# Fitting a nanobody to the helical face of a Nif11 domain

The target is a Nif11 domain-containing protein from Nostocales, or possibly one domain of it: MNESLNAAQSELQVMEFLAAALQDKVLLDQLMEAMGAKDNAAIITMAVEHGYNFSQESLHQGLTKIFHLMTPIMQEQNLAVSEE

The starting binder is a 122-residue nanobody: QVQLQESGGGLVQAGGSLRLSCAASGNISQYFAMGWYRQAPGKEREFVAGIFFFGEINYADSVKGRFTISRDNAKNTVYLQMNSLKPEDTAVYYCAVLELRLLRGVELYGYWGQGTQVTVSS

The site is helical and largely hydrophobic. The binder's CDR1 lies against target L22 and its surroundings. In CDR2, F52 meets target F67, while F53 and F54 reach a patch around target M32 and M35. CDR3 lays L100, L102 and V106 along the target helix from M15 to L22, and framework Y37 and W112 hydrogen-bond to target T71 and the M74 backbone, respectively.

Numbering is sequential along each chain and follows no antibody scheme. Each variant is built from and compared with the working design, the best one so far. All structures and binding effects here are computed rather than measured, and may be mistaken.

## The loops across the target helices

The F52V/E99D/R101I variant should, by prediction, bind far less tightly than the starting design. Binder F52 originally rests on target F67, whereas E99 has no stable partner and R101 only grazes target A19 and Q23. The variant cannot be placed reliably on the target. Losing the contact between two aromatic rings is a plausible cause, though the other mutations may contribute.

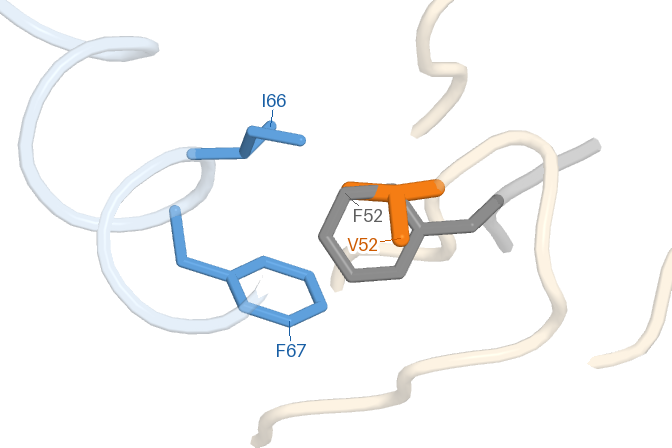
The F52V mutation beside target I66 and F67, with the old side chain in gray, the new one in orange and target residues in blue. Here and below, any dashes link polar atoms that lie close in one sampled model; the text goes by what most predictions agree on, which may be fewer bonds.

The S29R/L108Y/Y109F variant probably binds about as strongly as the working design in the model, and is not kept. Binder R29 forms a salt bridge with target D29, Y108 trades target L69 for M15 while keeping I73, and F109 reaches target V81. Binder Y37, however, loses its hydrogen bond to target T71. New contacts need not add up to a net gain.

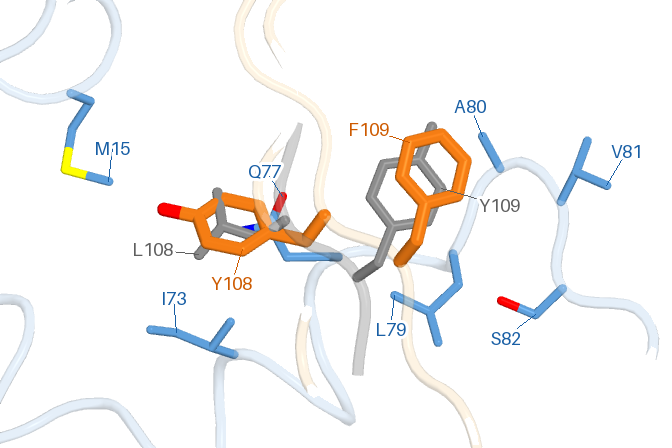
L108Y and Y109F, shown with target residues including M15, I73 and V81.

The F52Q/L100Y/G110A variant is predicted to bind less avidly than the working design. No dependable pose emerges, so only the old contacts offer clues. Binder L100 sits among target L18, A19, L22 and I66, where tyrosine may be too bulky, and glutamine replaces the ring facing target F67 with a polar group. Binder G110 makes only glancing contact to begin with.

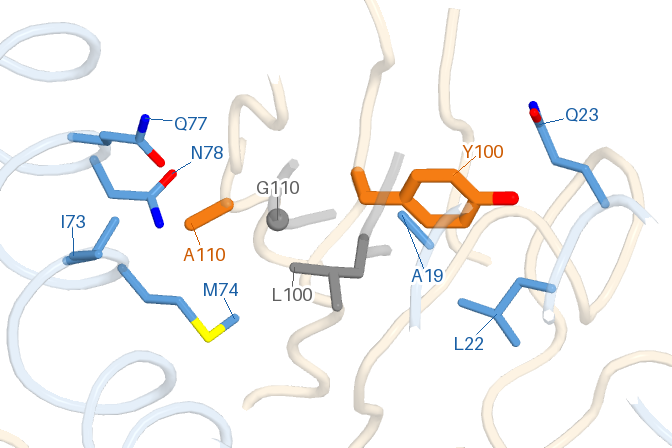
L100Y and G110A, shown with target residues including A19, L22, I73 and M74.

The F53M/L100Y/Y109N variant should bind much less tightly, according to the prediction. It alters binder F53, which lies against target L22, L28 and M32, and Y109, which just brushes target N78. Its position on the target is uncertain. The recurrence of L100Y casts suspicion on that mutation without isolating it.

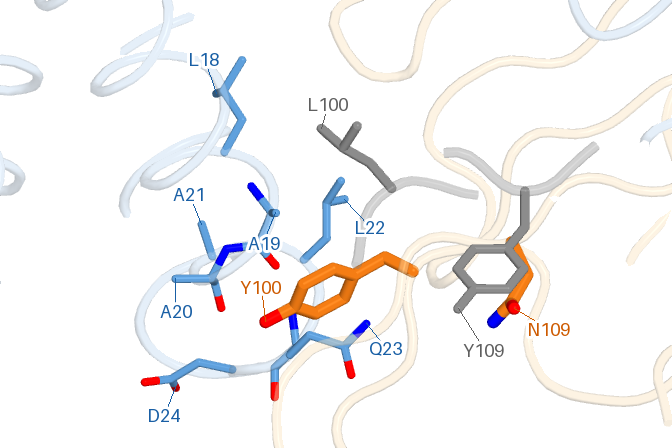
L100Y and Y109N, with the variant overlaid on the earlier design's pose and target L18 through D24 drawn.

The R101K/L102Y/G110P variant probably binds less strongly, as modelled. Binder L102 covers target E16, A19 and A20, but tyrosine only skims Q23. Binder K101 and P110 make little contact, and Y37 exchanges its hydrogen bond to target T71 for one to the F67 backbone. Leucine may fit the shallow surface over the two alanines better than a broad ring. The starting design remains the working design.

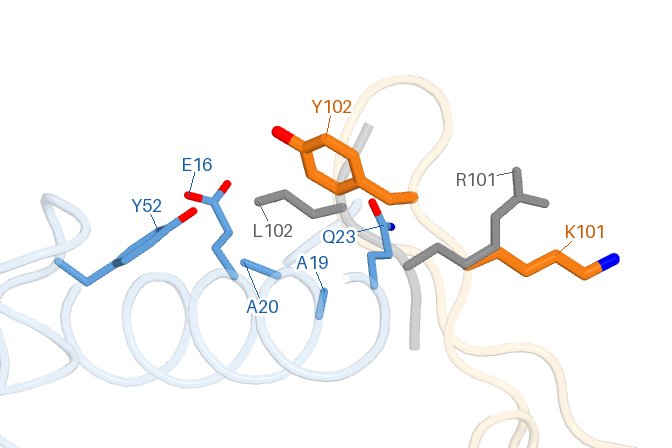
L102Y and R101K near target E16, A19, A20 and Q23.

## Around target M70, E16 and M32

The A33I variant is expected to bind more avidly than the working design, and takes its place. Alanine makes no lasting contact here, while the longer, branched isoleucine reaches target M70. Binder A96 also picks up target M74, although F32 loses target L63 and F53 loses target M35. As the only mutation, A33I earns the credit, presumably by filling space beside a hydrophobic methionine.

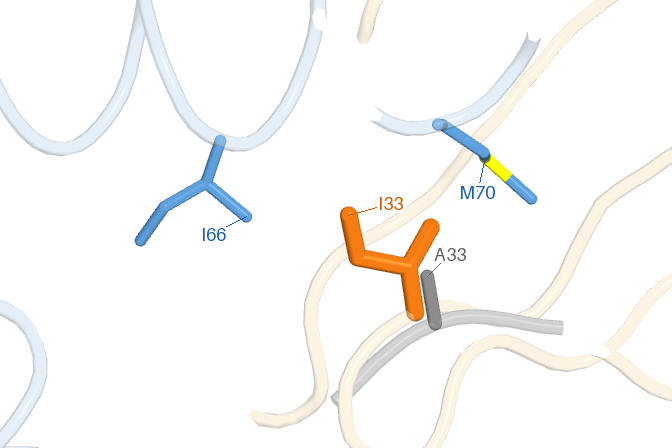
A33I beside target I66 and M70.

The F52L/L102R/G110D variant should bind far less tightly than the new working design, the model suggests. Binder R102 gains a salt bridge with target E16 but gives up A19, L52 moves from target L63 to I66 and M70, and D110 finds no steady partner. The whole binder shifts, separating Y37 from target T71 and F47 from target F67. The charge pair apparently cannot make up for the disturbed fit.

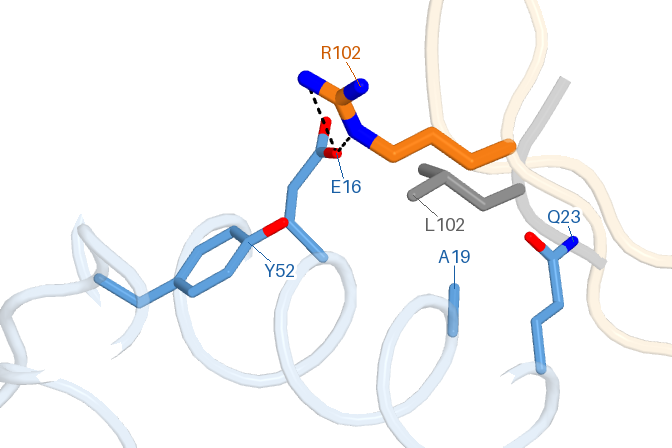
L102R, shown with target E16, A19 and Q23.

The Q30R/F53V/R101K variant probably binds more strongly, by prediction, and all three mutations carry forward. Binder V53 keeps target M32 but releases L22 and L28. Its neighbor F54 leaves target L63 and gains L18, L31 and M32. Binder position 30 has no stable contact just before or after the change, and position 101 stays marginal. The smaller valine may let F54 settle into the hydrophobic patch, though no variant tests it alone.

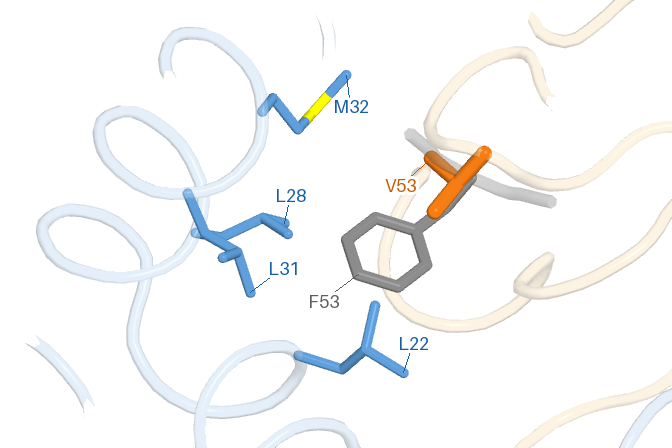
F53V among target L22, L28, L31 and M32.

## Along the target helices from L12 to M35

The L102P variant is likely to bind less avidly than the working design in the model. In that design, binder L102 lies on target E16, A19 and A20, and its backbone hydrogen-bonds to target Q23. Proline touches A19 and Q23 but loses the bond, and binder V53 slips off target M32. Proline's shorter reach and lack of a backbone NH could both explain the decline.

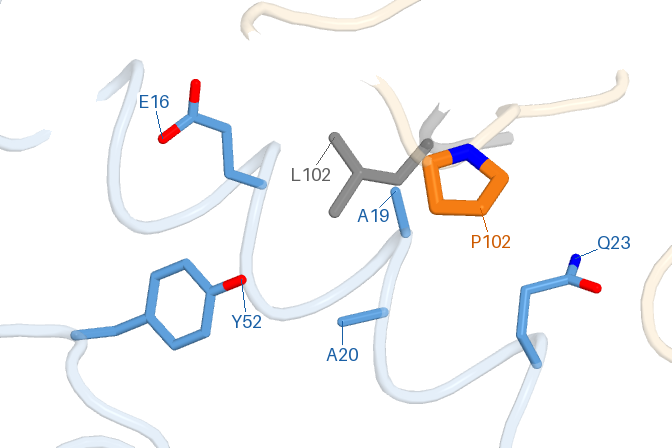
L102P near target E16, A19, A20 and Q23.

The S29R/F52L/V106P variant should, as computed, bind less tightly. Binder R29 hydrogen-bonds to the backbone of target L22, and P106 adds target L12 and V81, with a backbone hydrogen bond to the latter. Meanwhile L52 swaps target L63 for I66, and binder F47 moves from target F67 to M70. Every F52 replacement so far accompanies a predicted loss, so the missing ring may outweigh the additions.

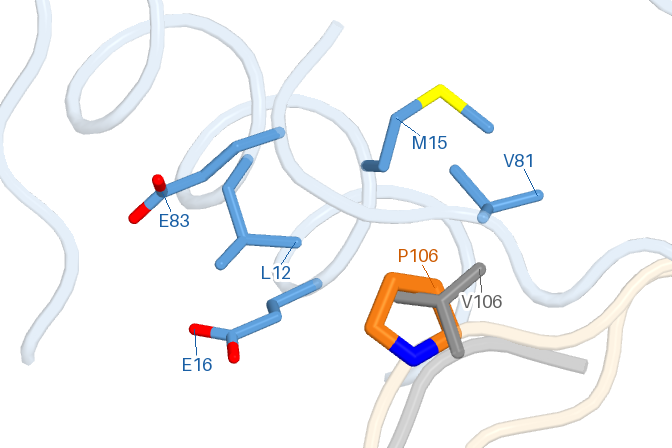
V106P, shown with target L12, M15, E16 and V81.

The S29V/L100F/E107H variant probably binds much less strongly, according to the model. Binder V29 adds target L28 and H107 finds target A80, but F100 no longer reaches target L18. Binder V53, L98 and V106 also lose target M32, M70 and M15, respectively. Together with the L100Y variants, this suggests that an aromatic ring fits poorly where leucine sits.

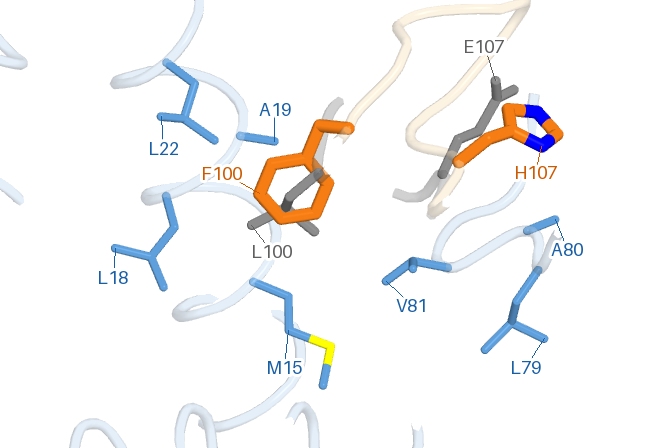
L100F and E107H, shown with target residues including L18, A19, L22 and A80.

The S29R/F54Y/A96Q variant is predicted to bind far less avidly than the working design. Before mutation, binder S29 touches target L22, F54 nestles among target L18, L31, M32 and M35, and A96 meets target M74. The variant yields no trustworthy pose. Burying a hydroxyl or amide without a hydrogen-bond partner is costly, so either F54Y or A96Q could be responsible.

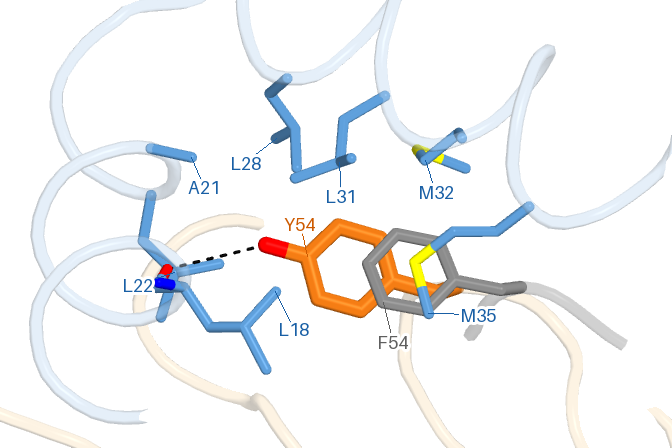
F54Y, shown with target residues including L18, L31, M32 and M35.

The S29R/F32I/V106P variant should, by prediction, bind more tightly, and it becomes the working design. Binder R29 leans on target L28 and forms a salt bridge with D29, despite the nearby positive charge of target K25. Binder I32 keeps target L22 and I66 but releases L18, while P106 adds target L12. Elsewhere, I33 gains target F67 and L102 loses its hydrogen bond to target Q23. S29R and V106P fare worse alongside F52L, so their company matters, and no single mutation can claim this gain.

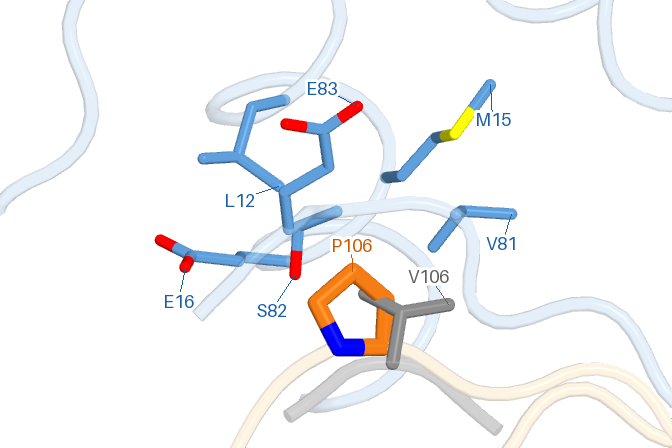
V106P beside target L12, M15 and E16, with V81 through E83 also drawn.

## The binder's aromatic side chains

The Y109P variant probably binds far less strongly, as modelled. Binder Y109 only grazes target I73, and proline has no steady contact, so direct contacts hardly explain the size of the effect. The binder shifts, costing Y37 its hydrogen bonds to target T71 and I33 its contact with target F67. Proline may distort CDR3, or the ring may support the loop, which would fit the tolerated Y109F.

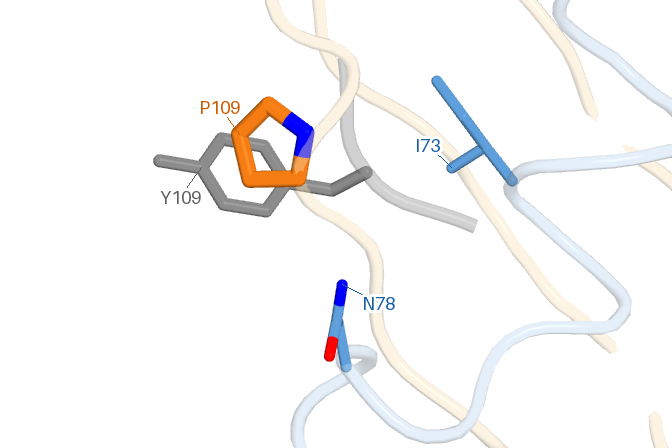
Y109P near target I73 and N78.

The F52L/N58K/L102I variant is expected to bind much less avidly than the working design. Binder F52 spans target L63, I66 and F67, whereas L52 meets only M70. Binder K58 hydrogen-bonds to target T71, and I102 trades target A20 for M15. As the pose shifts, binder Y37 loses its own bonds to T71. The result again suggests that F52 helps seat the binder, though three changes are mixed here.

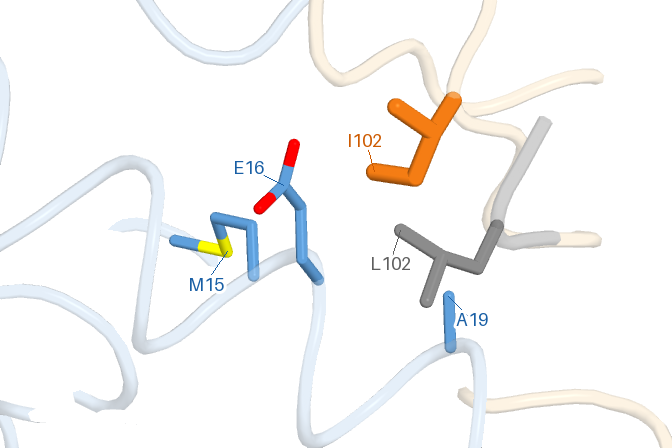
L102I with target M15, E16 and A19, the old binder overlaid on the new pose.

The F54P/Y109L/Y111D variant should bind far less tightly, the prediction indicates. The binder adopts a different pose: position 54 leaves its leucine and methionine pocket for target M15, while L109 and D111 merely brush target M35 and M32. Removing three aromatic side chains may cost both an anchor and support for CDR3.

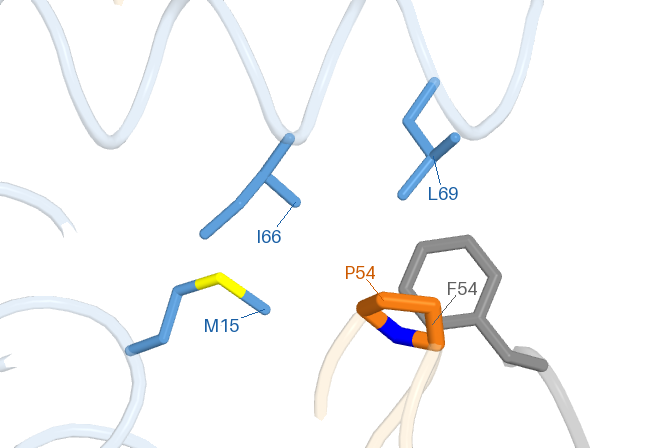
F54P with target M15, I66 and L69, the old binder overlaid on the new pose.

## The interface as a whole

The best design overall carries S29R/Q30R/F32I/A33I/F53V/R101K/V106P. Its interface is modelled with confidence, and it is predicted to bind far more tightly than the start.

Its sequence is: QVQLQESGGGLVQAGGSLRLSCAASGNIRRYIIMGWYRQAPGKEREFVAGIFVFGEINYADSVKGRFTISRDNAKNTVYLQMNSLKPEDTAVYYCAVLELKLLRGPELYGYWGQGTQVTVSS

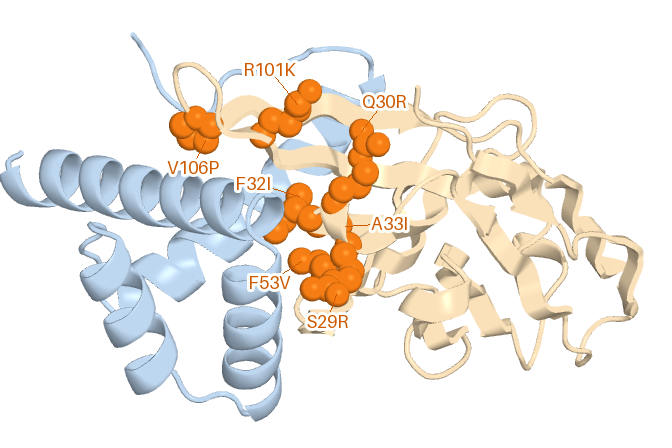
The final complex, with the target in pale blue, the binder in pale orange and side chains that differ from the start as orange spheres.

The predictions favor a hydrophobic binder face with carefully sized side chains. Phenylalanine suits binder position 52, against target L63, I66 and F67, and position 54, in the pocket around target L31 and M35. Leucines at 100 and 102 suit the helix around target A19, while framework Y37 and W112 supply hydrogen bonds at target T71 and M74. Isoleucine at 33, reaching target M70, is the one improvement shown in isolation. Binder V53, I32, P106 and an R29 facing target D29 are supported only in combination.

The predictions disfavor proline at binder positions 102 and 109. With less certainty, because those mutations come in groups, they also argue against replacing F52, placing aromatic rings at 100 or 102, and adding polar groups at 54 or 96. They favor preserving the central hydrophobic fit over gaining a salt bridge or hydrogen bond at its expense.